The target is a HicB-like antitoxin of toxin-antitoxin system domain-containing protein from Acidobacteriota.

Target sequence, possibly a single domain: MKSVRKNRNGRVRKPEVPVTIGKYTFNVIITPNDPDGYLVTCPALPGLVTQGDTLEEAREMAADALACHLESMIEDGLPIPDDLTFITPVSVKVA

Starting antibody Fv, with each chain numbered sequentially: VH: EVQLQQSGPELEKPGASVKISCKASGYTFTNRHMNWVKQSNGKSLEWIGNIYPRRDKTSYNQKFKGRATLTVDKSSSTAYMQLKSLTSEDSAVYYCARSDGGGGALDYWGQGTTLTVSS VL: DIQMTQSPASLSASVGETVTITCRASKNIAKALAWYQQKQGKSPQLLVYNADKLAEGVPSRFSGSGSGTQFSLKINSLQPEDFGSYYCQHSIGGRATFGGGTKLEIK

All structures and outcomes here are computed rather than measured, with each effect reflecting how a predicted interface is rated.

## Variant 1

Q: What do light-chain N28T and A30S do together in CDR-L1?

A: Predicted affinity is lower, so the starting design remains the parent. Light-chain Thr28 keeps the backbone hydrogen bond to target Asn33 but stops packing against target Leu39, while Ser30 only grazes target Val49, where alanine sat closely. Poorer coverage of these hydrophobic strand residues is a likely cause.

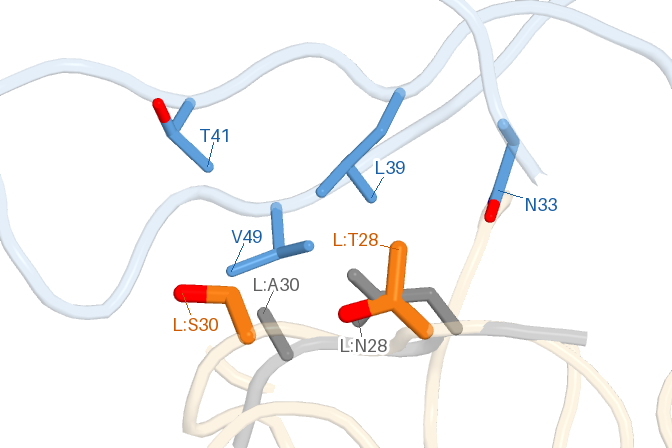
Light-chain N28T and A30S with target Asn33, Leu39, Thr41 and Val49; old side chains are gray, new ones orange and target residues blue. Only one of the repeated predictions is pictured each time, with dashes for its possible hydrogen bonds; the text follows the consensus of the predictions, so the two can differ.

## Variant 2

Q: How does heavy-chain G102L fare with light-chain K27V?

A: The pair is predicted to be harmful and is dropped. In CDR-H3, Leu102 settles against target His69, and neighboring Gly101 gains a backbone hydrogen bond to it. In CDR-L1, however, Val27 gives up lysine's packing against target Pro35, its salt bridge with Asp36 and its hydrogen bond to that residue's backbone. These losses appear to outweigh the gains.

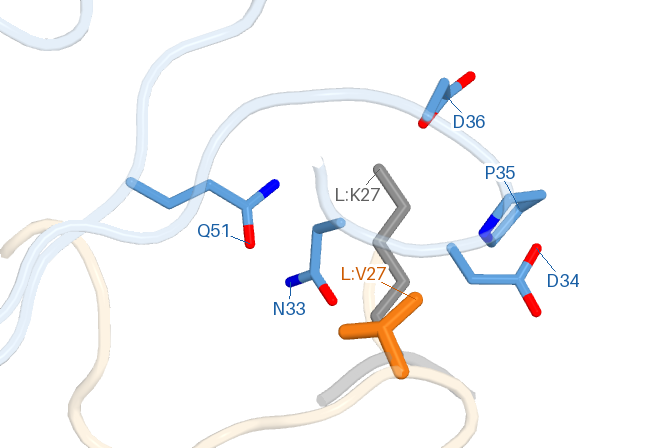
Light-chain K27V with target Asn33, Asp34, Pro35, Asp36 and Gln51.

## Variant 3

Q: What follows from heavy-chain H33D plus light-chain I29W?

A: Predicted affinity is far lower, and the parent stays. In the parent, His33 of CDR-H1 rests against target Cys68, and Ile29 of CDR-L1 brushes target Leu39 and Val49. The variant cannot be placed reliably, so contacts cannot show whether the new charge, the added bulk or both are responsible.

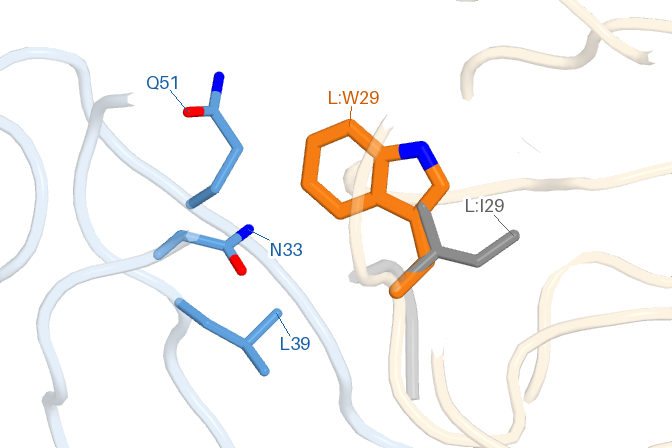
Light-chain I29W with target Asn33, Leu39 and Gln51.

## Variant 4

Q: What is the effect of heavy-chain G102Q with light-chain I92L?

A: The pair is predicted to be harmless but brings no gain, and is not kept. Heavy-chain Gln102 hydrogen-bonds to target Ser72 and, through its backbone, His69, while packing against His69 and Met73. Leu92 in CDR-L3 retains target Val49, Thr50 and Gln51 and adds Leu39. Extra contacts evidently need not improve a prediction.

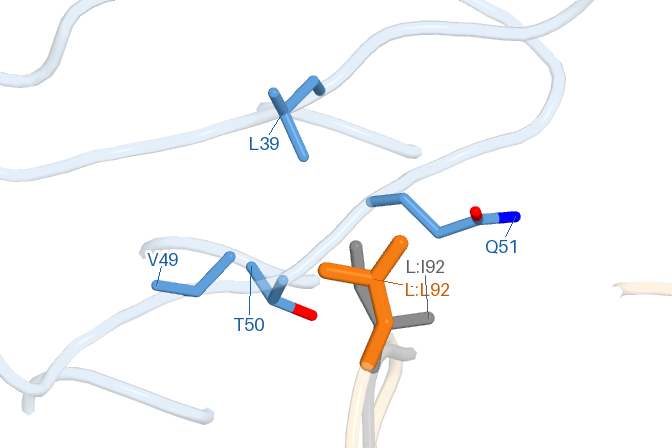
Light-chain I92L with target Leu39, Val49, Thr50 and Gln51.

## Variant 5

Q: What does light-chain K27N do alone?

A: It lowers predicted affinity, so lysine stays. Light-chain Asn27 still lies against target Pro35 and hydrogen-bonds to the backbone of Asp34 and Asp36, but a neutral amide cannot form the Asp36 salt bridge. This suggests that positive charge matters beside this acidic target loop.

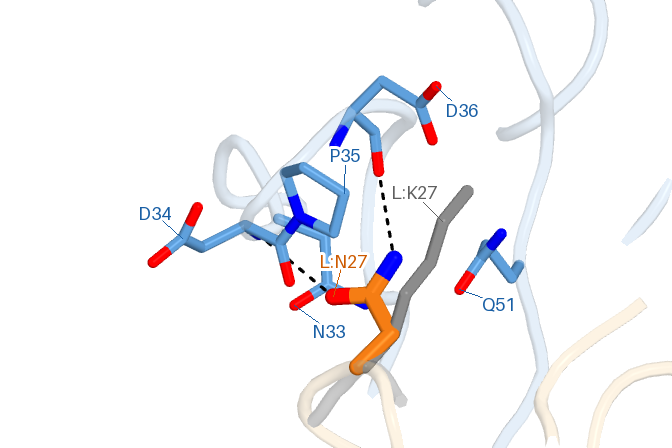
Light-chain K27N with target Asn33, Asp34, Pro35, Asp36 and Gln51.

## Variant 6

Q: What happens when heavy-chain K57G accompanies light-chain K27N?

A: The combination is predicted to be very harmful and is discarded. No dependable pose emerges, but the replacements remove the parent's salt bridges from CDR-H2 Lys57 to target Asp64 and from light-chain Lys27 to target Asp36. The drop exceeds that of K27N alone, implying an additional cost from K57G.

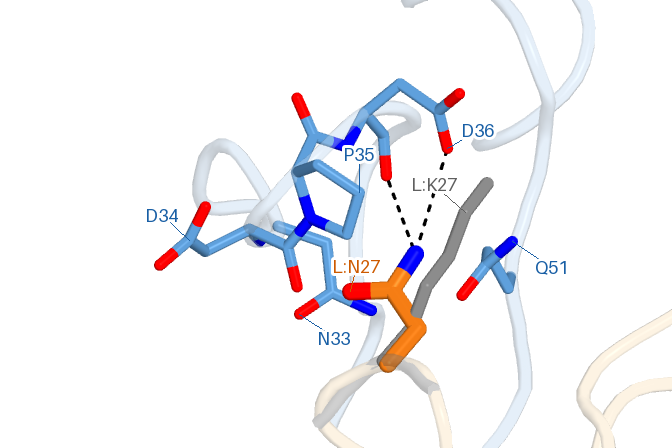
Light-chain K27N beside target Asn33, Asp34, Pro35, Asp36 and Gln51.

## Variant 7

Q: How do light-chain N28S and A32Y compare with the parent?

A: Predicted affinity is lower, and neither is kept. Light-chain Ser28 keeps its backbone bond to target Asn33 and adds one to Asp34, but leaves Leu39. Light-chain Tyr32 meets target Val49, as alanine did.

Elsewhere, heavy-chain Lys57 gains packing against target Asp64, and light-chain Gly93 gains a backbone bond to Val49. Meanwhile, heavy-chain Arg32 loses its salt bridge with target Asp76, and light-chain Ala30 loses its packing against Val49. The losses may dominate, though neither replacement is isolated.

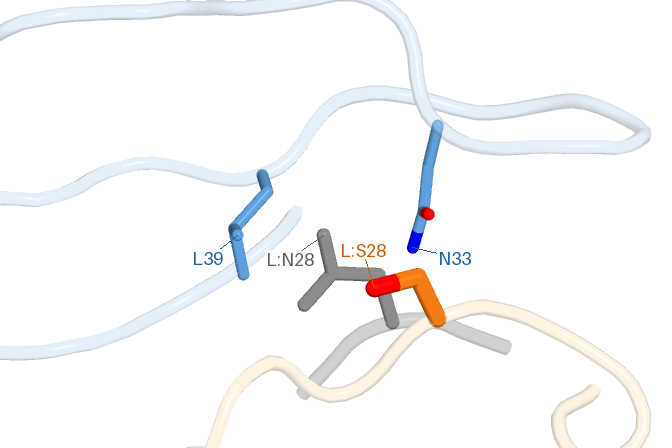
Light-chain N28S with target Asn33 and Leu39.

## Variant 8

Q: What comes of heavy-chain R55N with light-chain K27W?

A: Predicted affinity is much lower, leaving the parent in place. The variant's binding geometry is too uncertain to interpret. Lost charge pairing is a plausible cause, since heavy-chain Arg55 forms a salt bridge with target Glu71 in the parent, as light-chain Lys27 does with target Asp36.

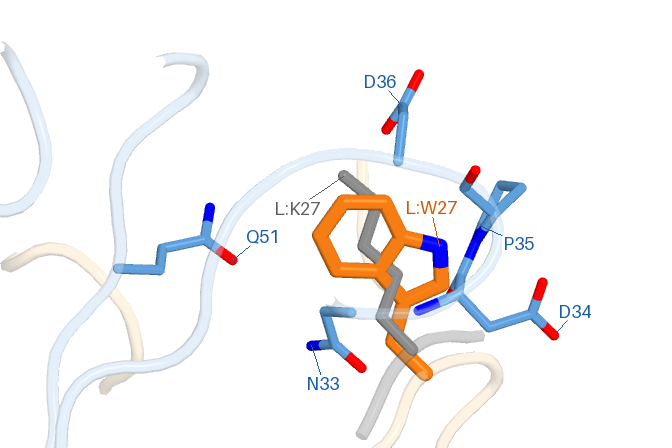
Light-chain K27W with target Asn33, Asp34, Pro35, Asp36 and Gln51.

## Variant 9

Q: What does heavy-chain R54N do in CDR-H2?

A: It is predicted to be harmless, with no advantage, so arginine stays. Heavy-chain Asn54 makes a hydrogen bond to target Glu71 in place of arginine's packing and salt bridge. This charge may be dispensable because heavy-chain Arg55 also pairs with Glu71.

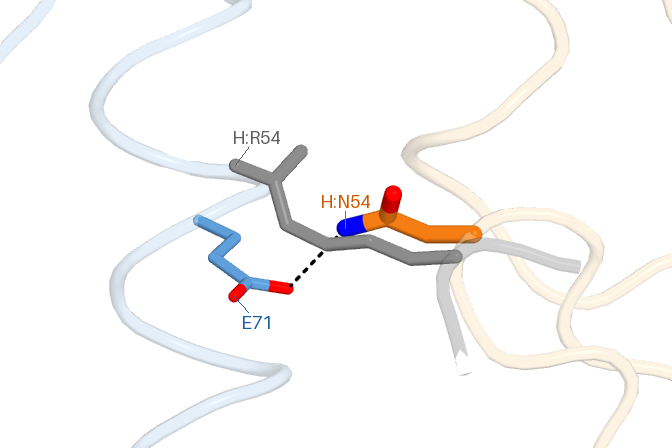
Heavy-chain R54N with target Glu71.

## Variant 10

Q: How does heavy-chain N31S in CDR-H1 fare?

A: Predicted affinity is higher, and this variant becomes the parent. Both asparagine and serine lie against Glu75 on the target helix, so the contacts do not explain the gain. The smaller side chain may simply fit more easily.

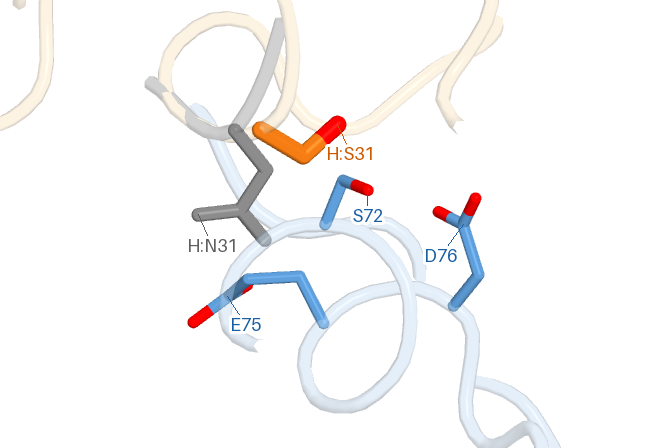
Heavy-chain N31S, with the old binder laid onto the new pose, beside target Ser72, Glu75 and Asp76.

## Variant 11

Q: What about heavy-chain T28S in the same loop?

A: Predicted affinity is essentially unchanged, and threonine stays. Heavy-chain Thr28 hydrogen-bonds to target Glu75 in the starting design but only skims it in the current parent. Serine restores the bond and packing without evident benefit, suggesting that this contact contributes little.

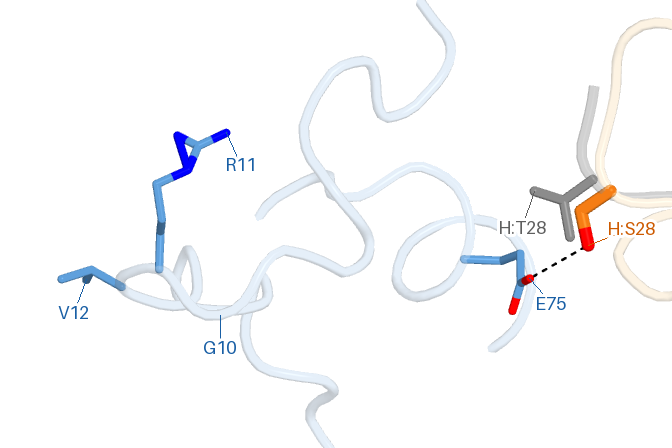
Heavy-chain T28S with target Gly10, Arg11, Val12 and Glu75.

## Variant 12

Q: What results from light-chain A30W and I92H?

A: They are predicted to be strongly harmful and are dropped. Light-chain Trp30 keeps contact with target Val49 and also reaches Thr41. Light-chain His92 retains target Thr50 and Gln51 but loses Val49. A polar ring may suit that hydrophobic spot poorly, or tryptophan may crowd it; the pair cannot distinguish these explanations.

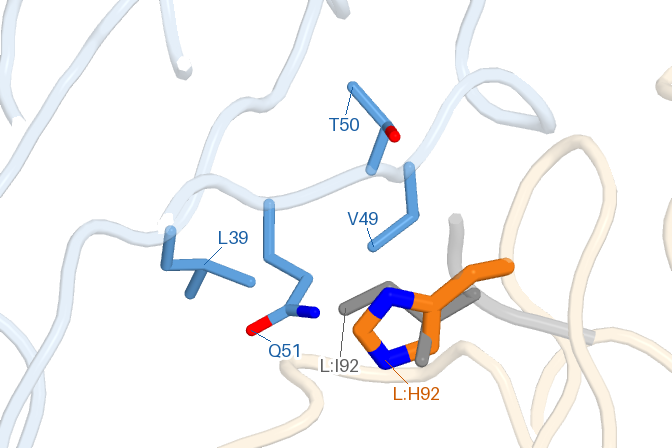
Light-chain I92H with target Leu39, Val49, Thr50 and Gln51.

## Variant 13

Q: How do heavy-chain Y52H and G101A affect the design?

A: Predicted affinity is lower, so the parent stands. In CDR-H2, Tyr52 packs against target Cys68 and hydrogen-bonds to Glu71, whereas the shorter histidine hardly reaches either. In CDR-H3, Ala101 loses glycine's backbone bond to target Ser72, although heavy-chain Ser31 gains one. Either replacement could contribute to the decline.

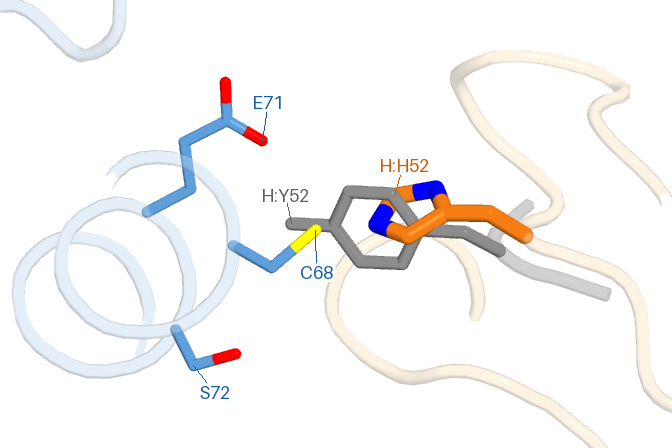
Heavy-chain Y52H with target Cys68, Glu71 and Ser72.

## Variant 14

Q: What does heavy-chain Y52L do by itself?

A: It is predicted to be harmful, and tyrosine stays. Leucine has no hydroxyl to offer target Glu71 and makes only glancing contact with Cys68. Heavy-chain His33 also loses its Cys68 packing, and heavy-chain Arg55 its Glu71 salt bridge. Tyrosine therefore seems to support its neighbors' contacts as well as making its own.

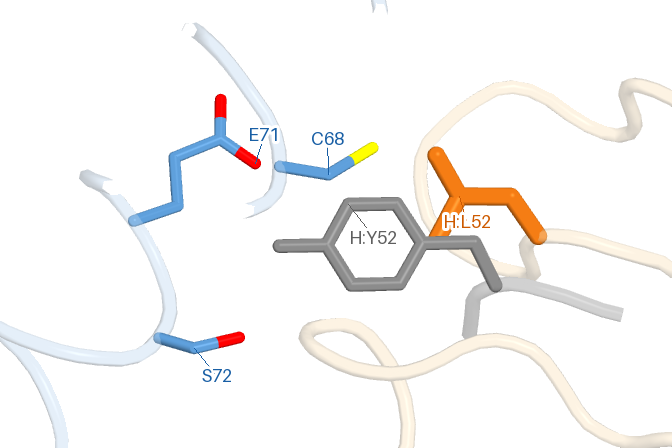
Heavy-chain Y52L with target Cys68, Glu71 and Ser72.

## Variant 15

Q: What happens with heavy-chain H33W and G101L?

A: The pair is predicted to be helpful, and both join N31S in the parent. Heavy-chain Leu101 trades glycine's backbone bond to target Ser72 for packing against Ser72, Met73 and Leu78. Heavy-chain Trp33 touches target Cys68 less than histidine did. Nearby, heavy-chain Thr30 gains a hydrogen bond to target Glu75, and heavy-chain Ser31 bonds to target Asp76 and, through its backbone, Ser72.

Covering the target's hydrophobic Met73 and Leu78 could explain the gain, but neither replacement can be credited alone.

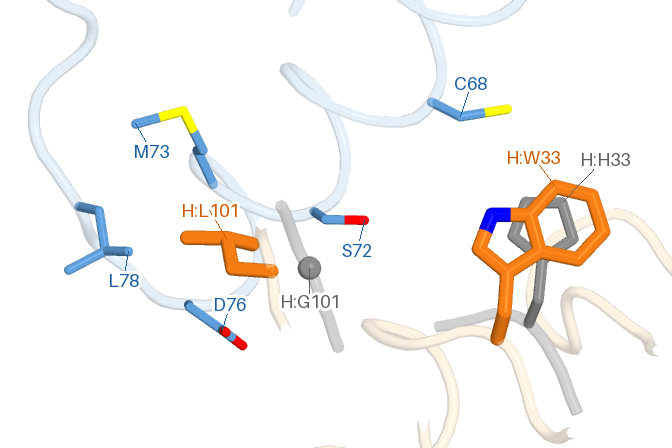
Heavy-chain G101L and H33W with target Cys68, Ser72, Met73, Asp76 and Leu78.

## Variant 16

Q: What is the effect of light-chain I92V?

A: Predicted affinity is higher, and valine is carried forward. It meets the same target strand residues as isoleucine, Val49, Thr50 and Gln51, so contacts alone leave the gain unexplained. A side chain one carbon smaller may fit more comfortably while remaining hydrophobic.

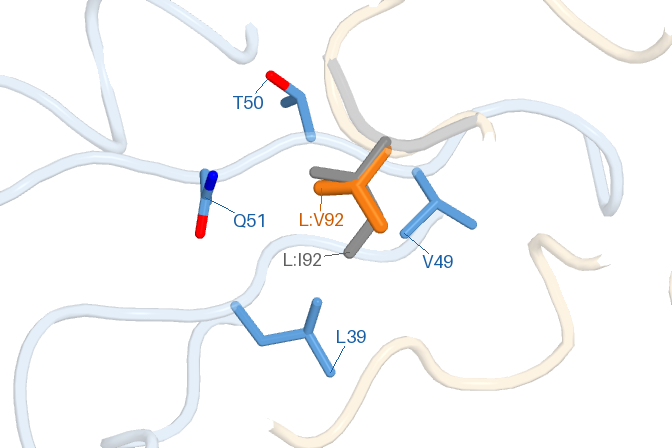
Light-chain I92V with target Leu39, Val49, Thr50 and Gln51.

## Variant 17

Q: How does heavy-chain A105G in CDR-H3 fare?

A: Predicted affinity is about the same, and the parent is retained. Neither residue makes consistent contact with the target, which probably explains why removing the methyl group matters little.

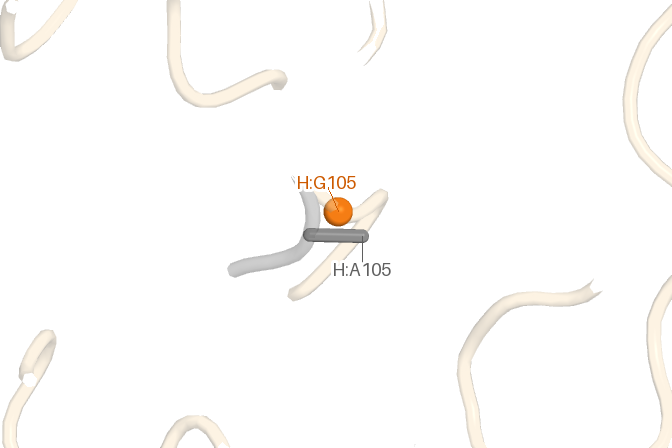
Heavy-chain A105G, with no target residue close enough to be drawn.

## The resulting design

The best design is variant 16, carrying heavy-chain N31S, H33W and G101L and light-chain I92V. Its predicted affinity is far higher than the starting design's, and its interface is modelled with confidence.

Final sequence: VH: EVQLQQSGPELEKPGASVKISCKASGYTFTSRWMNWVKQSNGKSLEWIGNIYPRRDKTSYNQKFKGRATLTVDKSSSTAYMQLKSLTSEDSAVYYCARSDLGGGALDYWGQGTTLTVSS VL: DIQMTQSPASLSASVGETVTITCRASKNIAKALAWYQQKQGKSPQLLVYNADKLAEGVPSRFSGSGSGTQFSLKINSLQPEDFGSYYCQHSVGGRATFGGGTKLEIK

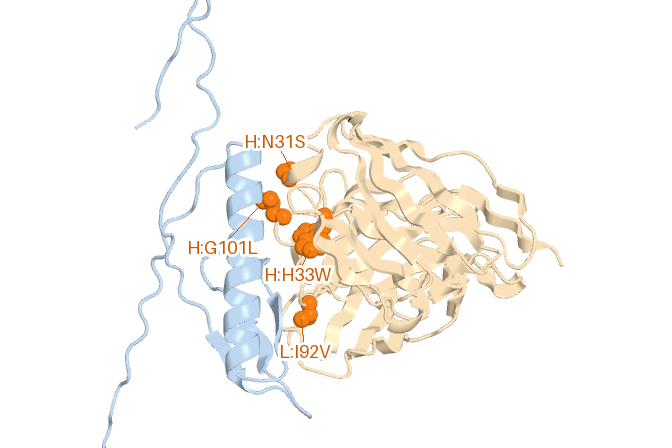
The whole final complex, with the target pale blue, the binder pale orange and side chains that differ from the start as orange spheres.

## What this target wants

The predictions favor positive charges facing the target's acidic residues: light-chain Lys27 at Asp36, and heavy-chain Lys57 at Asp64, Arg55 at Glu71 and Arg32 at Asp76. The evidence is most direct for Lys27. Heavy-chain Arg54, which pairs with target Glu75 in the final model, tolerates asparagine in the starting design.

Along the target helix, they favor heavy-chain Tyr52, with its ring against target Cys68 and its hydroxyl available to Glu71, and a small polar serine at heavy-chain position 31. Hydrophobic heavy-chain Leu101, against target Ser72 and Met73, is favored in combination with heavy-chain Trp33.

On the target strands, they favor compact nonpolar side chains around Val49, namely light-chain Val92, Ala30 and Ala32, with light-chain Asn28 covering target Leu39.

The predictions argue against neutralizing light-chain Lys27 or giving up the ring and hydroxyl of heavy-chain Tyr52. From paired replacements only, they also discourage removing the charge at heavy-chain 55 or 57, placing aspartate at heavy-chain 33, and putting aromatic rings at light-chain 29, 30, 32 or 92.